# A minibinder at the surface of a DUF1540 protein

The starting design is a 73-residue minibinder that rests its first and third helices against a DUF1540 domain-containing protein from Eubacteriales.

Target sequence: MPRLDCSVVNCRYNQDHGCTRDNISVGGAGANSTSETCCDSFEEKRSDTMTNSTKEPSLKVNIRCEAKKCMHNDDCTCRADGIDVGGSNACRCEQTACGTFCRK

Starting binder: SPERLHEAQRRIFEITDRLAEIRFPDPEEALRAFEREVHRLAVDELGFSEEEAEFMFEDHAGFFGREYEREQQ

Backbone model:
């Protein structure tokens, strides 16, 4: 399972740069660059909603990925050693990105 | 090395966050500042080639531009 460093602190699943989900999906079918990718699993924290502190965050997650032009993509599964997801001020998934994307 | 590349990508997102908070005279000046910071990080600090740094810049430029415009409004 790839290591995840997620700086999207506005995501409800983000805790300490990890993710409380077991699986995430990276979007960007047809992406040619990091800028055209996103984390489809992103959900915005609500200002009146407490963070789910009982779920243990993981620095290793299963990653599905639609960006088939990425060198790390193997049959829609990410085989990178780790990925970096950015977009700390995101309110929508399109405002996130996978920085590890690398075109074949 | 994978560790060096990982640090570069993480730091480029940090550069984006920092520069998006700064008011530049126009978006092209913001993008040139972003390019300079990415090249400084990649070449001077982390030891990537200029070609690798240019790739990293081009790879992130669209995302930076959208974040900059969003933060200025």
């Amino acid at each position: 399972m790839p290591r995840l460093d997620c700086s999207v602190v506005n995501c409800r699943y983000n805790q300490d740069h990890g993710c409380t989900r077991d699986n995430i999906s990276v979007g960007g079918a047809g992406a040619n660059s990091t800028s055209e990718t996103c984390c489809d699993s992103f959900e915005e924290k609500r200002s009146d909603t407490m963070t789910n502190s009982t779920k243990e965050p993981s620095l290793k997650v299963n990653i599905r990925c639609e960006a088939k032009k990425c060198m790390h993509n193997d049959d829609c599964t990410c085989r990178a050693d780790g990925i970096d997801v950015g977009g700390s001020n995101a309110c929508r998934c399109e405002q996130t990105a996978c920085g590890t994307f690398c075109r074949k | 090395s994978p560790e060096r590349l990982h640090e570069a990508q993480r730091r480029i997102f940090e550069i984006t966050d920092r520069l998006a908070e700064i008011r530049f005279p126009d978006p092209e000046e913001a993008l040139r500042a972003f390019e300079r910071e990415v090249h400084r990080l990649a070449v001077d600090e982390l030891g990537f080639s200029e070609e690798e740094a240019e790739f990293m810049f081009e790879d992130h430029a669209g995302f930076f531009g959208r974040e900059y415009e969003r933060e200025q409004q």

All structures and binding effects described here are computed predictions, with no laboratory test behind them.

On helix 1, binder H6, Q9 and F13 lie against the patch around target D84 and G99, while binder D17 hydrogen-bonds to target S88. On helix 3, binder D59, G62, F63 and R66 gather around target S35, and binder R70 and E71 reach target N89. Below, residues belong to the binder unless marked as the target's. Each mutant is made from the running best, initially the starting design.

## Across the binding face

P2 makes no lasting contact, H60 grazes target T34, S35 and G99, and E71 hydrogen-bonds to target N89. Would P2->E + H60->Y + E71->L outcompete the starting design?

Yes, it is predicted to, and it becomes the running best. Y60 lies against target T34 and G99 and hydrogen-bonds to the latter's backbone. L71 rests on target N89, E2 meets the like-charged target D81, and Q9 gains a hydrogen bond to target T100. Tyrosine's longer reach may explain the gain, although no replacement is tested alone.

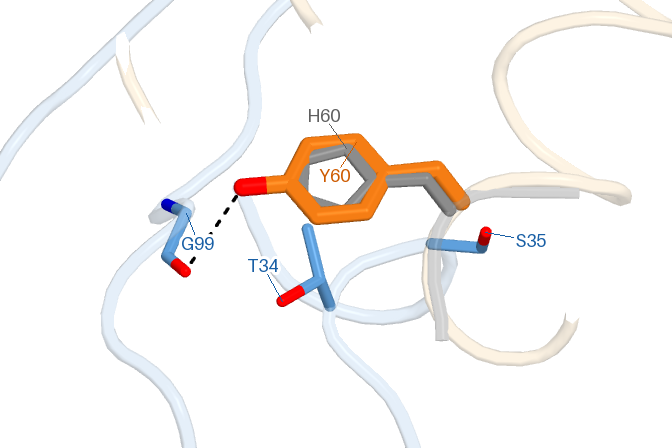
H60->Y beside target T34, S35 and G99, with the old side chain gray, the new one orange and target residues blue. Dashes in these pictures mark polar contacts in a single prediction; the text goes by what most predictions agree on, which may be fewer bonds.

R10 forms salt bridges with target D5 and D84, D59 contacts target S33 through S35, and L71 touches target N89. Is there reason to worry about R10->A + D59->E + L71->K?

Yes, binding is predicted to worsen greatly. E59 keeps the backbone bonds to target S35, but A10 and K71 hardly reach the target. Losing a positive charge between two aspartates is a likely contributor.

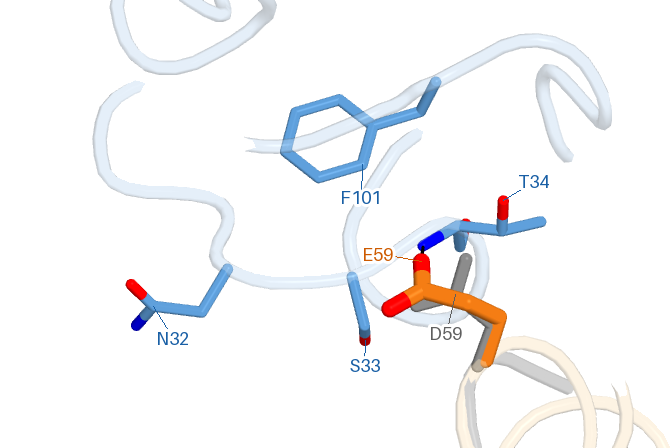
D59->E beside target N32, S33, T34 and F101.

## Helix 1's middle and helix 3's end

Q9 hydrogen-bonds to target G99 and T100, while F13 covers target V85, G86, A97 and G99. How does Q9->Y + F13->Y bind compared with the running best?

Far more weakly, by prediction, and it cannot be placed reliably. A ring at position 9 may crowd the surface, or the added hydroxyl at 13 may lack a partner.

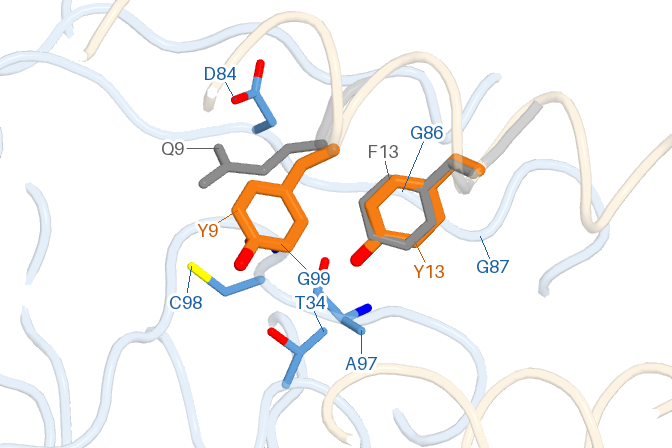
Q9->Y + F13->Y laid onto the earlier pose, near target D84, G86, A97 and G99.

R66 hydrogen-bonds to the backbone of target S35. R70 does likewise at target N89 and leans on target Q95. Is R66->M + R70->Y affinity-enhancing, affinity-reducing or neutral?

It is modelled as strongly affinity-reducing, with no dependable binding arrangement. Arginine readily donates hydrogen bonds to backbone carbonyls, a role that methionine cannot fill and tyrosine may fill poorly here.

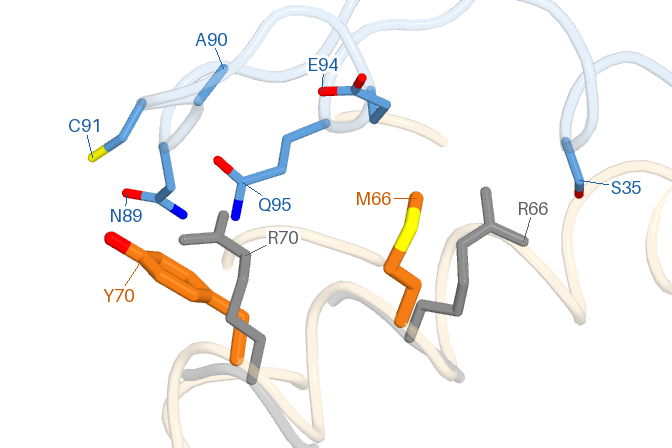
R66->M + R70->Y near target S35, N89 and Q95.

F13 sits over target V85, G86, A97 and G99, and R70 holds the backbone of target N89. What does F13->L + R70->K mean for binding?

Predicted binding is much reduced. L13 touches target D84, G86 and G99 but leaves target V85 and A97, while K70 loses the hydrogen bond. Preserving hydrophobicity and charge is apparently insufficient, so shape probably matters at one or both positions.

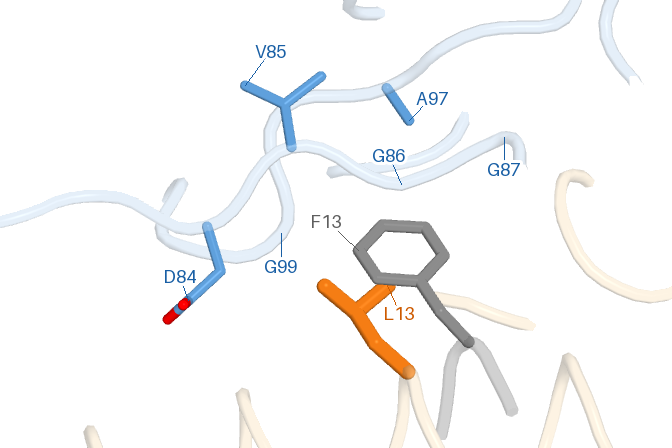
F13->L among target D84, V85, G86, A97 and G99.

R70 bonds to the backbone of target N89, and L71 rests against the same residue. Does R70->M + L71->Q gain or lose affinity?

It is predicted to lose a great deal. M70 touches target N89 and Q95 without a hydrogen bond, and Q71 makes only glancing contact. E67 gains a bond to target N89, but R10 loses its salt bridge to target D84. Nonpolar contact may be a poor substitute for R70's bond, though the other changes cloud that reading.

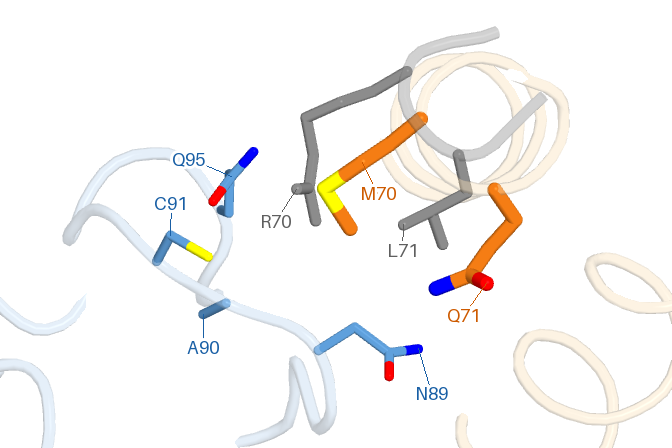
R70->M + L71->Q beside target N89, A90, C91 and Q95.

F13 covers the patch around target G86, and D17, a helical turn away, hydrogen-bonds to target S88. Would F13->Q + D17->N outcompete the running best?

No, it is expected to lose by a wide margin, and its placement is uncertain. Glutamine lacks the broad nonpolar face of a ring, and asparagine may be a weaker partner for the serine.

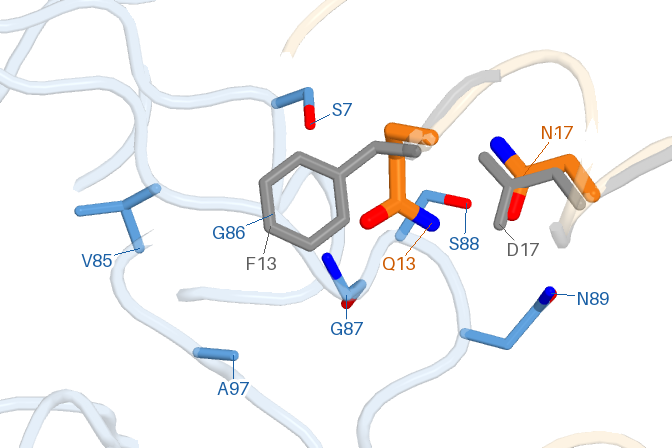
F13->Q + D17->N laid onto the earlier pose, near target V85, G86, S88 and A97.

## Helix 1's first turns and neighboring contacts

E2 sits beside the like-charged target D81, while F63 nestles against target S35, Q95, T96 and A97. Should E2->R + F63->Y cause concern?

Yes, predicted binding falls sharply, even though R2 forms a salt bridge with target D81. Y63 hydrogen-bonds to the backbone of target Q95 but gives up packing against target Q95 and T96, and R10 loses its bridge to target D84. Accommodating the hydroxyl may disturb the wider fit.

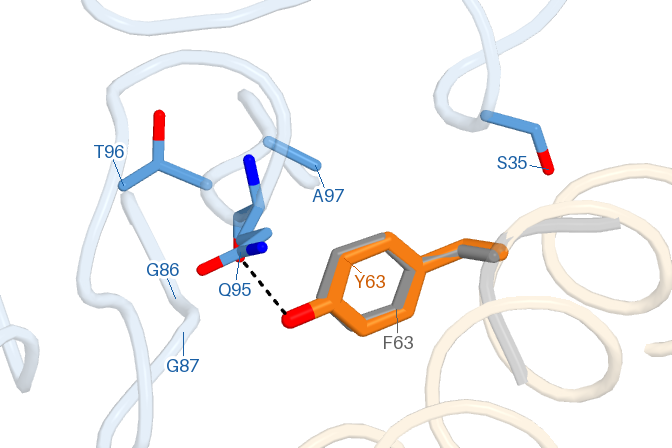
F63->Y among target S35, Q95, T96 and A97.

Q9 touches target D84 and hydrogen-bonds to target G99 and T100, whereas E67 only skims target N89 and Q95. How does Q9->E + E67->Q bind relative to the running best?

It is predicted to bind more tightly and becomes the running best. E9 keeps the bond to target T100, loses the one to target G99 and brings like charge near target D84. Q67 remains marginal, and R10 loses its bridge to target D5. These contacts do not explain the gain.

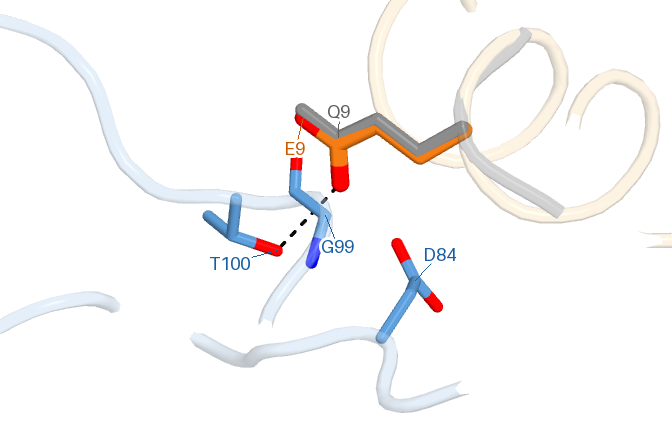
Q9->E beside target D84, G99 and T100.

L5 and E14, both on helix 1, have no consistent contact with the target. Does L5->A + E14->A count as affinity-enhancing, affinity-reducing or neutral?

It is computed to be affinity-enhancing, and both replacements are carried forward. Neither alanine engages the target, and F63 loses contact with target Q95, so the interface offers no explanation. Alanine's preference for helices may help indirectly.

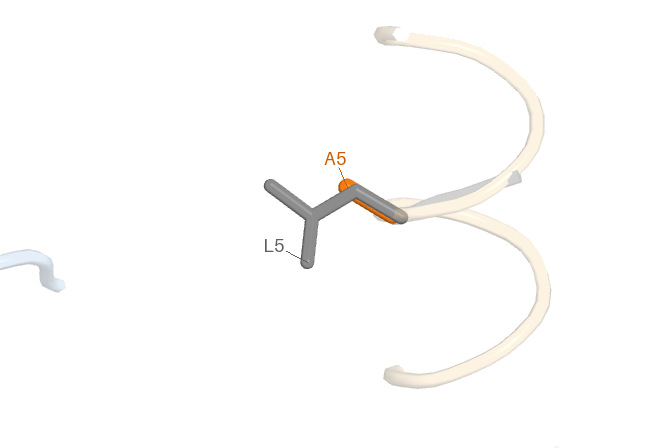
L5->A, with no target residue close enough to be drawn.

## Helix 3 around target S35

D59 and G62 both hydrogen-bond to target S35 through their backbones. What is the consequence of D59->F + G62->P?

Predicted binding is greatly reduced, and no trustworthy complex emerges. Proline lacks a backbone amide hydrogen and tends to distort helices, so it could disrupt these bonds. The bulky F59 may also interfere.

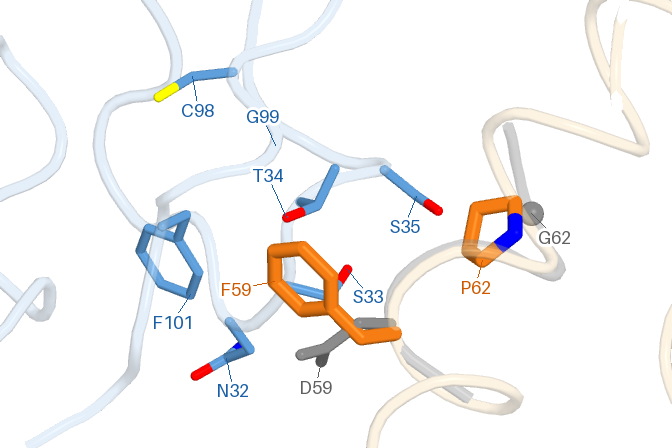
D59->F + G62->P laid onto the earlier pose, near target S33, T34 and S35.

F63 now lies against target S35, T96 and A97, while Q67 brushes target N89. Is affinity gained or lost with F63->N + Q67->L?

Much is lost in the prediction, which leaves the binder's position unresolved. Since Q67 makes so little contact, exchanging the ring for a small polar amide is the likelier cause.

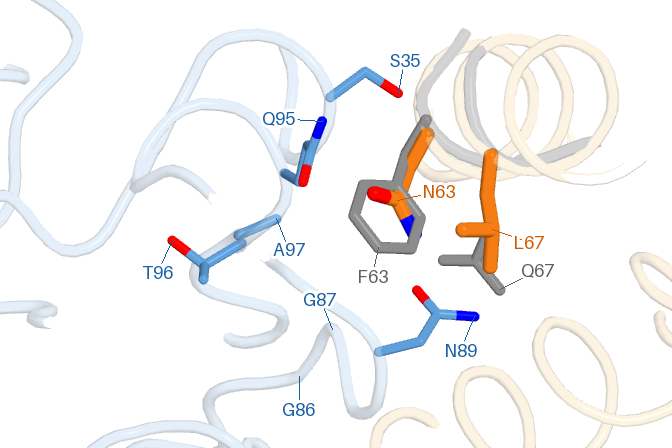
F63->N + Q67->L laid onto the earlier pose, near target S35, N89, T96 and A97.

D17, R66 and R70 hydrogen-bond to target S88, S35 and N89, respectively. Would D17->Q + R66->Y + R70->H beat the running best to the target?

No, it is predicted to fall far behind, with no reliable docking. The rings probably cannot reproduce the arginines' flexible reach to the target backbone, and Q17 may add to the loss.

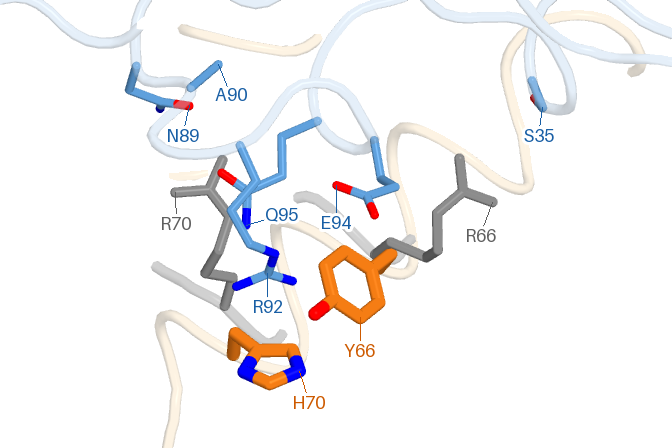
R66->Y + R70->H laid onto the earlier pose, near target S35, N89 and Q95.

E2 remains near target D81, and F63 fills the space beside target S35, T96 and A97. Is E2->L + F63->V anything to worry about?

Yes, binding is expected to be far weaker, and the modelled placement is doubtful. Valine is nonpolar but probably too short to replace the ring. Any benefit from removing E2's charge does not compensate.

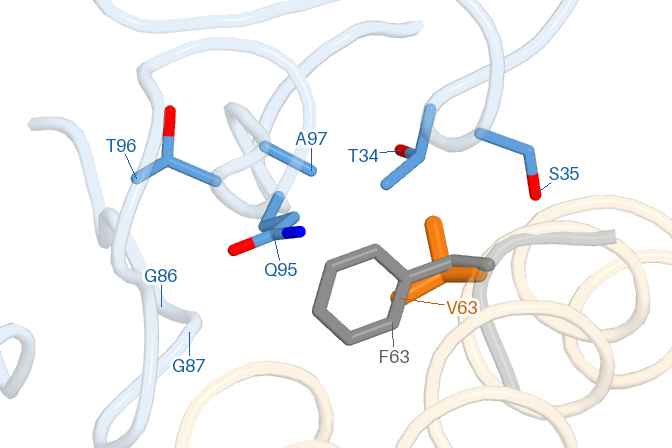
F63->V laid onto the earlier pose, near target S35, T96 and A97.

D17 bonds to target S88, while D59 and F63 hold target S35 through their backbones. How does D17->E + D59->N + F63->D compare with the running best?

It is modelled as binding much more weakly, without a settled position. Burying a carboxylate where the ring sat is plausibly costly, though the other replacements could contribute.

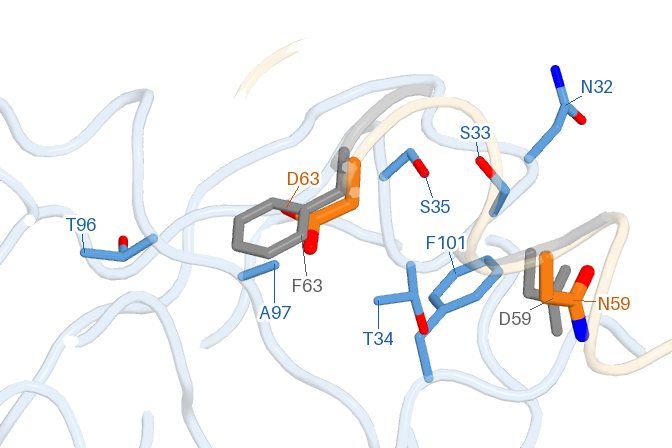
D59->N + F63->D laid onto the earlier pose, near target T34, S35, T96 and A97.

F63 contacts target S35, T96 and A97, and L71 contacts target N89. Is F63->H + L71->H enhancing, reducing or neutral for affinity?

It strongly reduces predicted affinity, and no new contacts can be assigned with confidence. Histidine is aromatic but smaller and more polar than phenylalanine, which may suit this patch poorly. The share due to H71 is unknown.

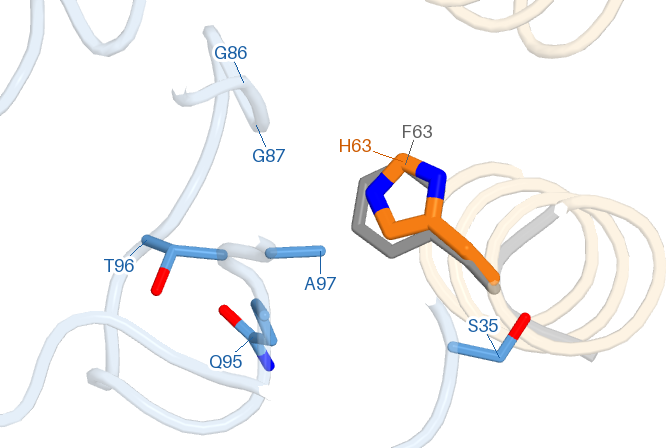
F63->H laid onto the earlier pose, near target S35, Q95, T96 and A97.

## The contacts at target D84 and S35

H6 hydrogen-bonds to target D81 and D84 and touches target G82, while E69 has no regular partner on the target. What happens to binding with H6->R + E69->R?

Predicted binding is reduced. R6 forms a salt bridge with target D84 and bonds to the backbone of target G82 and I83, but the bond to target D81 is gone. R69 stays out of the interface. Compact histidine may span the two aspartates better, although an indirect effect of R69 is possible.

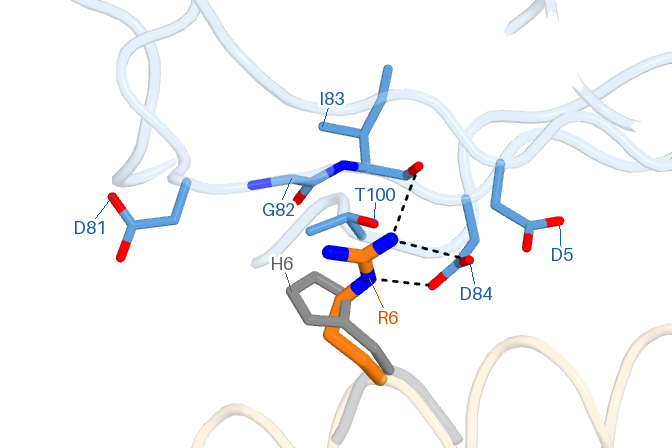
H6->R beside target D81, G82, I83 and D84.

E9 touches target D84 and G99 and hydrogen-bonds to target T100, while the D59 and G62 backbones hold target S35. Does E9->R + D59->S + G62->R gain or lose affinity?

It loses heavily in the prediction and has no convincing pose. Arginine at 9 might complement target D84, but it may be too long, and a large side chain at 62 could obstruct the approach to target S35.

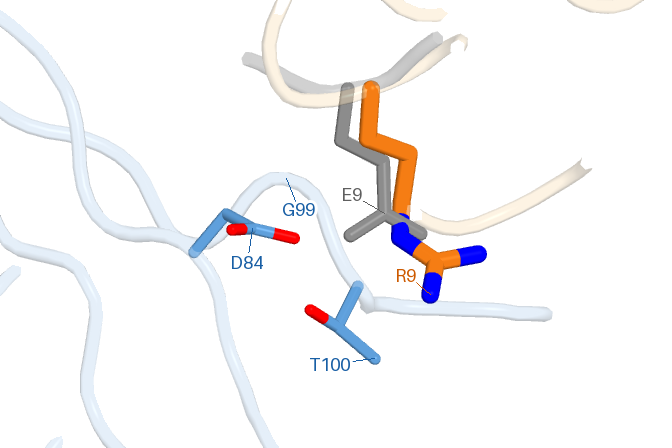
E9->R laid onto the earlier pose, near target D84, G99 and T100.

## The whole interface

The overall best carries P2->E + L5->A + Q9->E + E14->A + H60->Y + E67->Q + E71->L. It is predicted to bind far better than the start, with a confidently modelled interface.

Its sequence: SEERAHEAERRIFAITDRLAEIRFPDPEEALRAFEREVHRLAVDELGFSEEEAEFMFEDYAGFFGRQYERLQQ

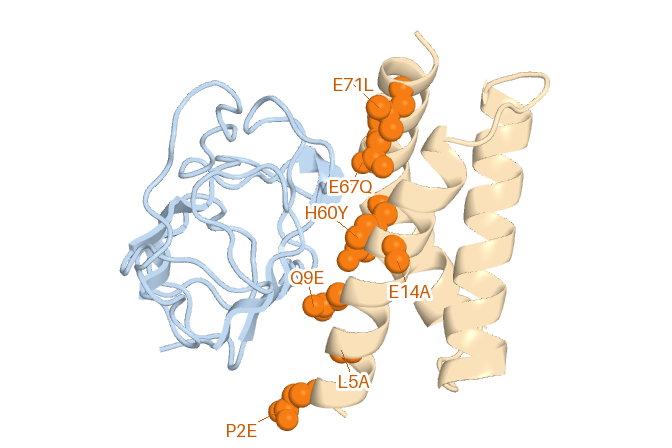
The final complex, with the target pale blue, the binder pale orange and side chains that differ from the start as orange spheres.

The predictions favor phenylalanine at binder positions 13 and 63, lying against the target loops around G86 and A97. They also favor Y60 reaching the backbone of target G99, L71 against target N89, E9 together with Q67, and alanines outside the interface at 5 and 14. Every mutant combines replacements, so preferences at single positions remain inferences.

Around the rings, the favored design keeps H6 and R10 facing the target's aspartates, D17 bonding to target S88, and R66 and R70 reaching the target backbone. The backbone at D59 and G62 stays close to target S35.

The predictions argue against smaller or more polar substitutes for either phenylalanine, even tyrosine, against removing the interface arginines, and against proline or bulk at 62. A new salt bridge alone is no assurance of better predicted binding, as this surface appears to depend at least as much on shape and backbone hydrogen bonds.